Q: What are the two proteins in this design?

A: The target is a carboxymuconolactone decarboxylase-like domain-containing protein from Natronolimnobius sp. AArcel1, possibly just one domain of it. The binder is a nanobody, numbered sequentially along its chain. All structures and effects on binding here are computed predictions, not measurements.

Target: MNTELWTETGLTSQESECVILAIARAMDFDYQWHDHVIAARERAGLSRDTILAISREETDAIDEPNRSLVEYAFEFVETAGNISEKTHERIASEYSDNTIAGLAILAGYYVSMVHILRVLDIRLEEEFVGWELENYNS

Starting nanobody: EVQLVESGGGQVETGGSLRLSCQASGSLSDLDEVAWFRQRPGKEREFVATIIRVEGRITYGSSVKGRFTISRDNAKSTVYLQMNSLKPEDTAVYYCYADNPYSYSWGQGTQVTVSS

Q: How does the nanobody sit?

A: Its CDR1 and CDR2 cover the target's Gly10 to Thr12 loop and the helical residues on either side. CDR3 meets the target's Ser13 and Arg43, while framework residues reach Gln14, Arg41, Ala44 and Gly45.

Q: The first round edits the binder's isoleucine 52 to valine, in CDR2. True or false: this makes it a weaker binder.

A: False, it is predicted to bind more strongly. Ile52 lies against the target's Gly10, Leu11 and Thr12, whereas Val52 meets only Gly10. Elsewhere, the binder's Thr59 gains contact with target Pro65, and its Asn100 backbone hydrogen-bonds to target Arg43. The smaller side chain may let the nanobody settle better. This variant becomes the parent sequence, the best so far and the base for further edits.

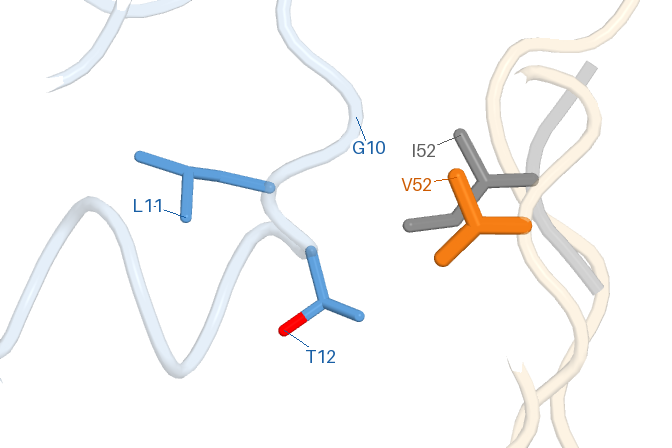
Isoleucine 52 to valine beside the target's Gly10, Leu11 and Thr12, with the old side chain gray, the new one orange and target residues blue. Here and below, any dashes link polar atoms that lie close in one sampled model; only those that persist from model to model count as bonds in the text.

Q: What consequence does aspartate 99 to asparagine, in CDR3, have for binding?

A: Predicted binding becomes much stronger. Asp99 has a hydrogen bond to the target's Ser13 and a salt bridge with Arg43. Asn99 only grazes both, and the binder's Tyr97 picks up a hydrogen bond to Ser13. The contacts do not readily explain so large a gain, though burying a charge may cost more than the salt bridge repays. The edit is carried forward.

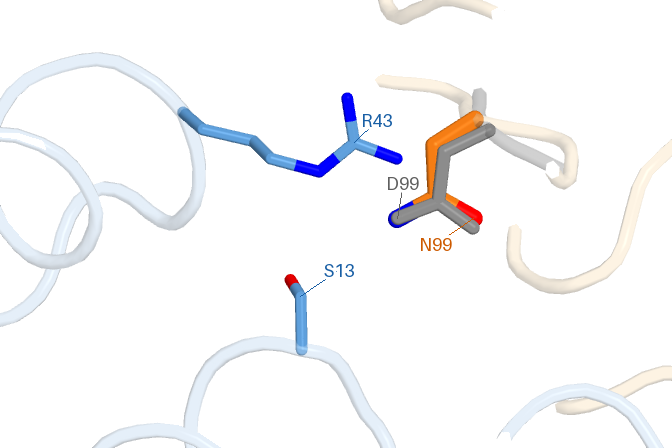
Aspartate 99 to asparagine, with the target's Ser13 and Arg43.

Q: Relative to the parent sequence, does serine 103 to alanine, also in CDR3, bind more tightly or more loosely?

A: Neither; predicted affinity is about the same. Ser103 only brushes the target's Arg43, and Ala103 has no consistent contact, so the hydroxyl seems to contribute little. Serine stays.

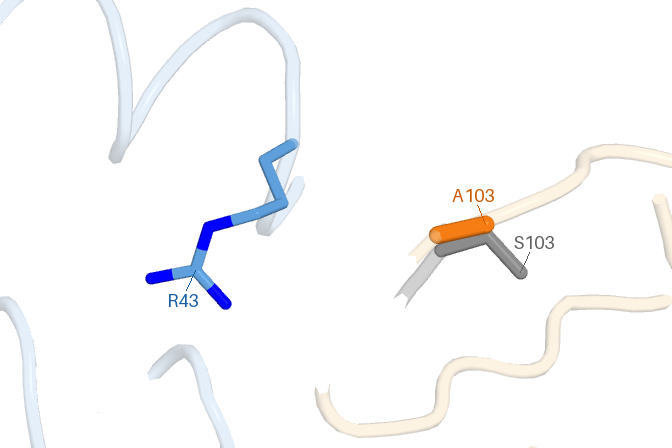
Serine 103 to alanine, with the target's Arg43.

Q: Does threonine 59 to serine, in CDR2, improve complementarity at the interface?

A: No, modelled binding is essentially unchanged. Thr59 rests against the target's Pro65, while serine, a methyl group smaller, merely skims Glu94. The proline contact appears dispensable, but the parent sequence keeps threonine.

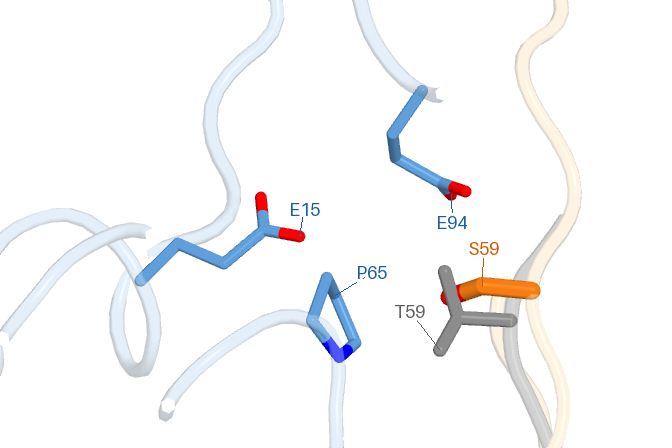
Threonine 59 to serine, with the target's Glu15, Pro65 and Glu94.

Q: Any binding penalty from glutamate 55 to tyrosine, in CDR2?

A: Yes, a penalty is predicted. Glu55 hydrogen-bonds to the target's Ser96, whereas Tyr55 leans on Gly10 and Asn98. The binder also loses Glu44's contact with target Ser47 and Tyr97's bond to Ser13. The ring seems a poor substitute for the polar link, and the edit is dropped.

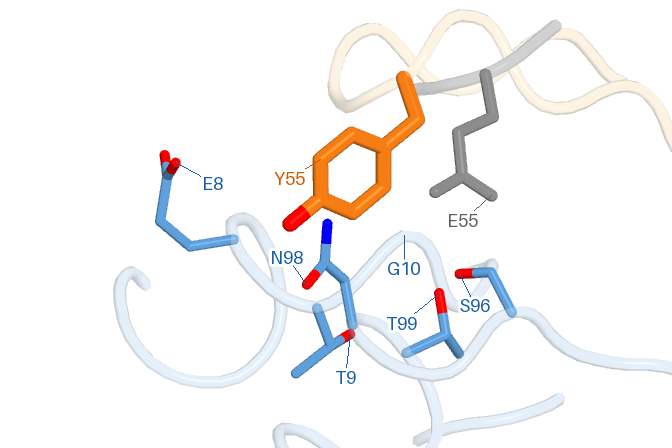
Glutamate 55 to tyrosine, with the target's Gly10, Ser96 and Asn98.

Q: Could arginine 57 to asparagine, in the same loop, weaken the interaction?

A: Yes, it is expected to weaken it greatly. Arg57 hydrogen-bonds to the target's Gly10 backbone, forms salt bridges with Glu15 and Glu94, and lies against Tyr95. Asn57 retains only the backbone bond. The binder's Glu55 gains a bond to target Asn98, but Tyr97 loses Ser13 and Trp106 loses Gly45. This acidic patch probably needs a long, positive side chain, so arginine stays.

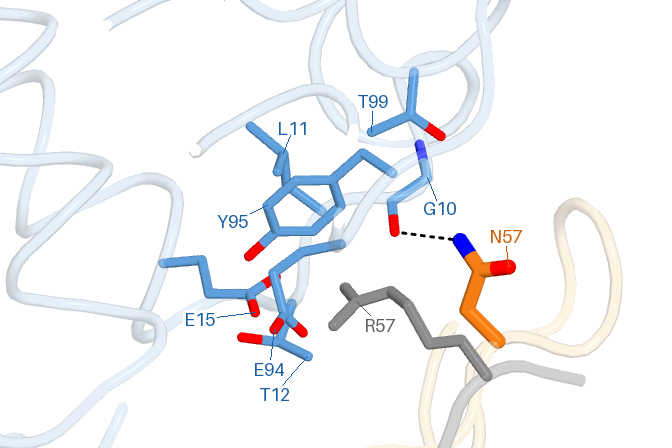
Arginine 57 to asparagine, with the target's Gly10, Glu15, Glu94 and Tyr95.

Q: True or false: tyrosine 104 to arginine, in CDR3, makes the nanobody a weaker binder.

A: True, it is predicted to be far weaker. Tyr104 lies along the target's Glu42 and Arg43. Arg104 still touches Arg43, but brings positive charge up to positive charge, and repulsion is a likely cause. The binder also loses Asn100's backbone bond to Arg43 and Trp106's contact with Gly45. The edit is discarded.

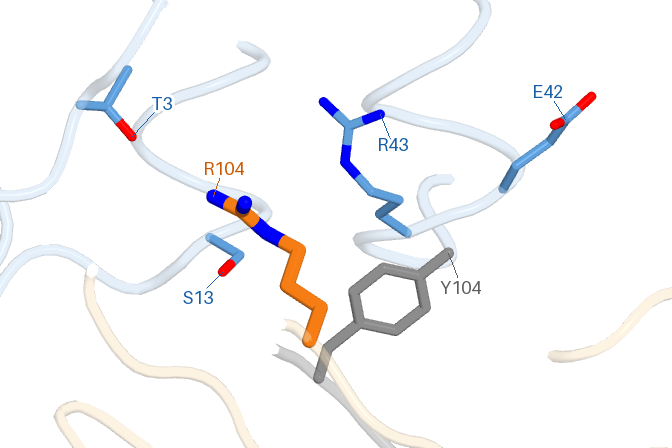
Tyrosine 104 to arginine, with the target's Glu42 and Arg43.

Q: What does valine 54 to phenylalanine, in CDR2, do to binding?

A: Computed binding becomes weaker. Val54 sits against the target's Glu8 and Gly10, and Phe54 adds Thr9 and Asn98. The binder's Glu55 gains a bond to Asn98, but Arg53 loses its salt bridge with Glu8, Glu44 leaves Ser47, and Tyr97 loses its bond to Ser13. The bulky ring may nudge the nanobody out of position. Valine is kept.

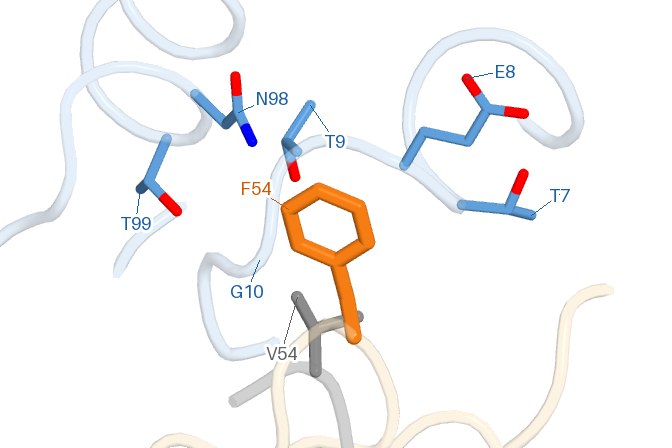
Valine 54 to phenylalanine, with the target's Glu8, Thr9, Gly10 and Asn98.

Q: Is the glutamate 33 to glutamine variant, in CDR1, tighter or looser than the parent sequence?

A: Tighter, by prediction. Both side chains touch the target's Thr12 and hydrogen-bond to the Ser13 backbone, but Gln33 trades glutamate's further bond to Ser13 for one to Gln14. An amide can donate as well as accept hydrogen bonds, which may suit this spot. The binder's Tyr97 loses its bond to Ser13, so that bond seems inessential. Gln33 joins the parent sequence.

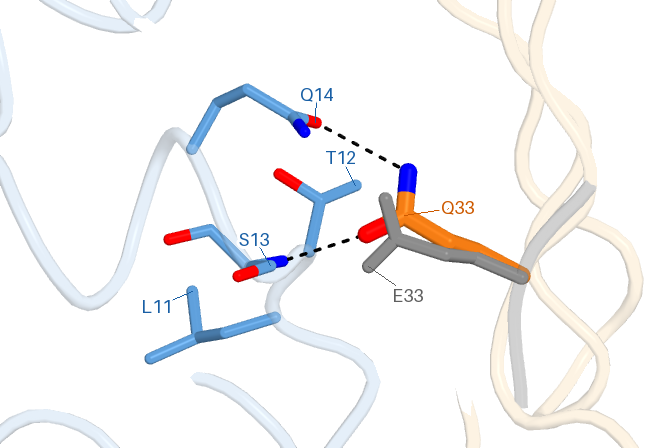
Glutamate 33 to glutamine, with the target's Thr12, Ser13 and Gln14.

Q: Does tyrosine 104 to phenylalanine improve the fit?

A: No, predicted binding stays about level. In the current parent sequence, Tyr104 also hydrogen-bonds to the target's Glu42 backbone. Phe104 gives that up but still covers Glu42 and Arg43, suggesting that the ring matters more than the hydroxyl. Tyrosine remains.

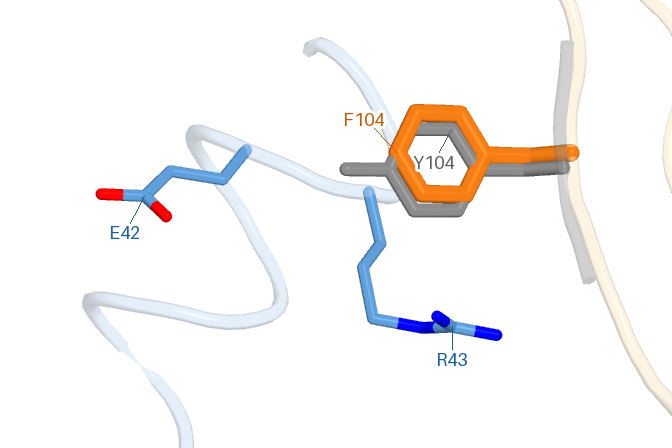
Tyrosine 104 to phenylalanine, with the target's Glu42 and Arg43.

Q: Is there a penalty for tyrosine 102 to asparagine, in CDR3?

A: None is predicted, and no bonus either. Tyr102 just grazes the target's Glu4, and Asn102 is equally marginal near Arg43. Neither seems to carry the interface, and the edit is not kept.

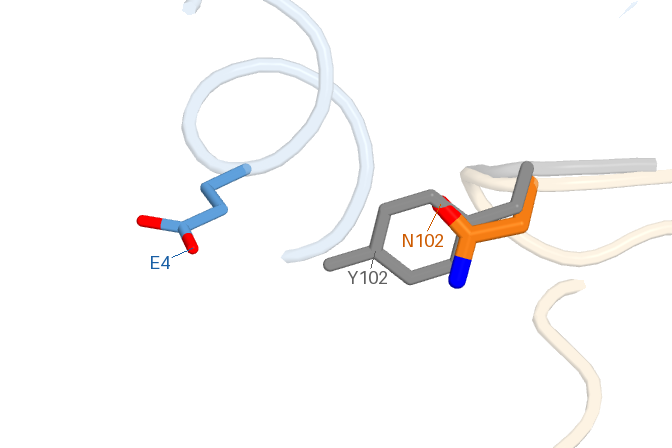
Tyrosine 102 to asparagine, with the target's Glu4.

Q: Could glutamine 33 to histidine weaken the interaction?

A: Yes, the predicted loss is large. His33 touches the target's Thr12 and Ser13 but lacks glutamine's hydrogen bonds to the Ser13 backbone and Gln14. The binder's Tyr97 regains its bond to Ser13, which does not compensate. The rigid ring probably cannot place its polar atoms as the flexible glutamine and glutamate do. Glutamine stays.

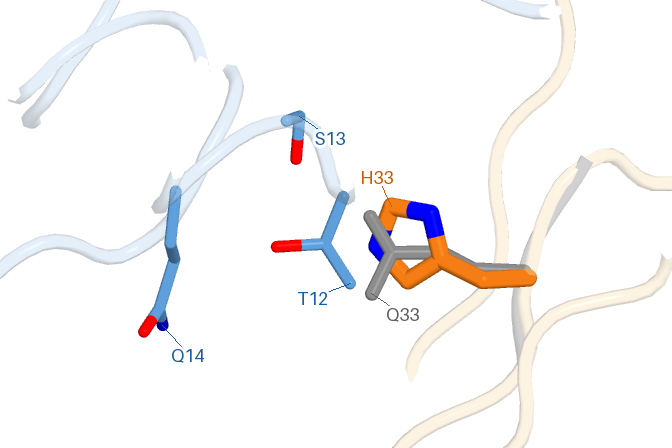
Glutamine 33 to histidine, with the target's Thr12, Ser13 and Gln14.

Q: True or false: tyrosine 102 to serine weakens binding.

A: False; modelled binding barely shifts. A faint contact with the target's Glu4 gives way to a faint one with Arg43, as with asparagine. Size seems to matter little here, and the parent sequence is unchanged.

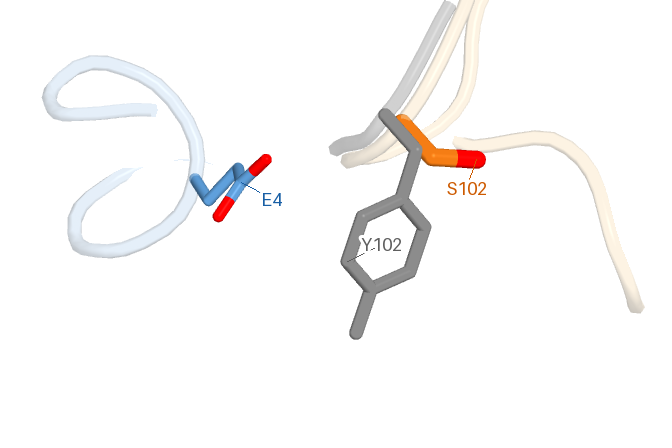
Tyrosine 102 to serine, with the target's Glu4.

Q: What follows from changing valine 52 back to isoleucine?

A: Binding is predicted to become weaker. Ile52 adds the target's Thr12 to valine's Gly10 contact, and the binder's Asp32 gains a hydrogen bond to target Thr7, but its Arg53 loses the salt bridge with Glu8. This agrees with the first round: the extra bulk seems to disturb the fit. Valine is retained.

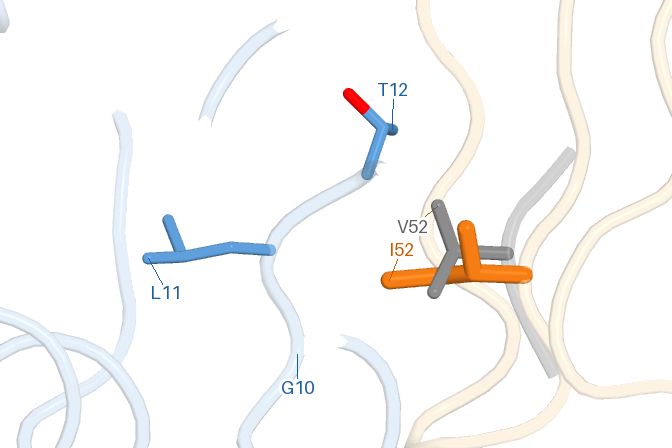
Valine 52 to isoleucine, with the target's Gly10, Leu11 and Thr12.

Q: Is serine 103 to aspartate tighter or looser than the parent sequence?

A: Neither; computed affinity roughly matches. Like serine, Asp103 only brushes the target's Arg43, and no salt bridge forms despite the opposite charges. Serine stays.

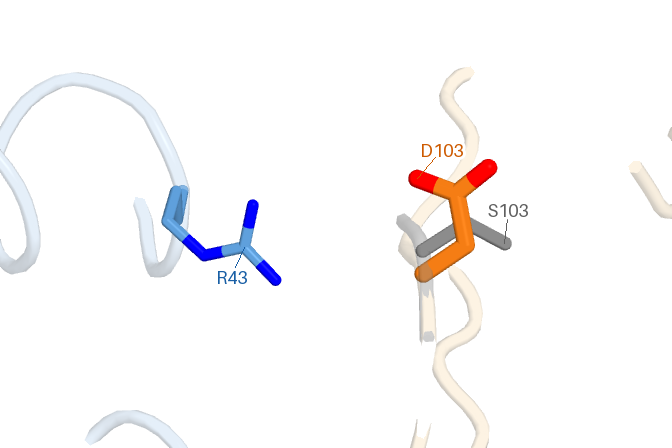
Serine 103 to aspartate, with the target's Arg43.

Q: Which design is best overall?

A: The one combining isoleucine 52 to valine, aspartate 99 to asparagine and glutamate 33 to glutamine. It is predicted to bind far better than the start, with a confidently modelled interface.

Final nanobody: EVQLVESGGGQVETGGSLRLSCQASGSLSDLDQVAWFRQRPGKEREFVATIVRVEGRITYGSSVKGRFTISRDNAKSTVYLQMNSLKPEDTAVYYCYANNPYSYSWGQGTQVTVSS

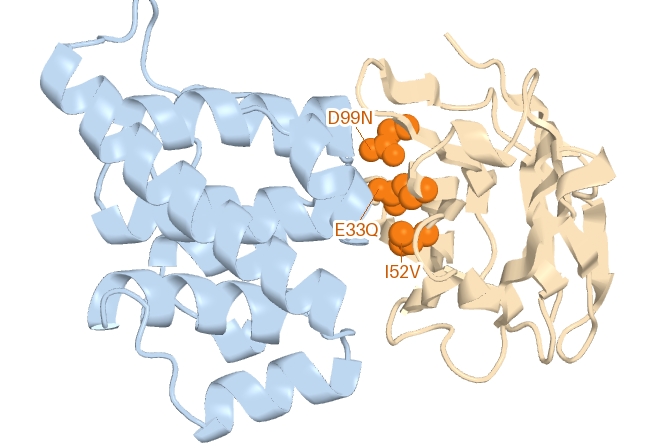
The whole final complex, with the target pale blue, the binder pale orange and the side chains that differ from the start as orange spheres.

Q: What does this target want from a binder?

A: The predictions favor a long, positive Arg57 against the target's Glu15 and Tyr95, and a flexible Gln33 hydrogen-bonding to Ser13 and Gln14. They favor compact valines at binder positions 52 and 54 over the target's Gly10, with Glu55 reaching Ser96. Near the target's Arg43, they prefer neutral asparagine to aspartate at binder position 99, and an aromatic ring, tyrosine or phenylalanine, at 104. Binder positions 59, 102 and 103 tolerate the substitutions tried.

The predictions disfavor extra bulk at 52 and 54, tyrosine at 55, histidine at 33, a short neutral residue at 57, and positive charge at 104 facing the target's Arg43.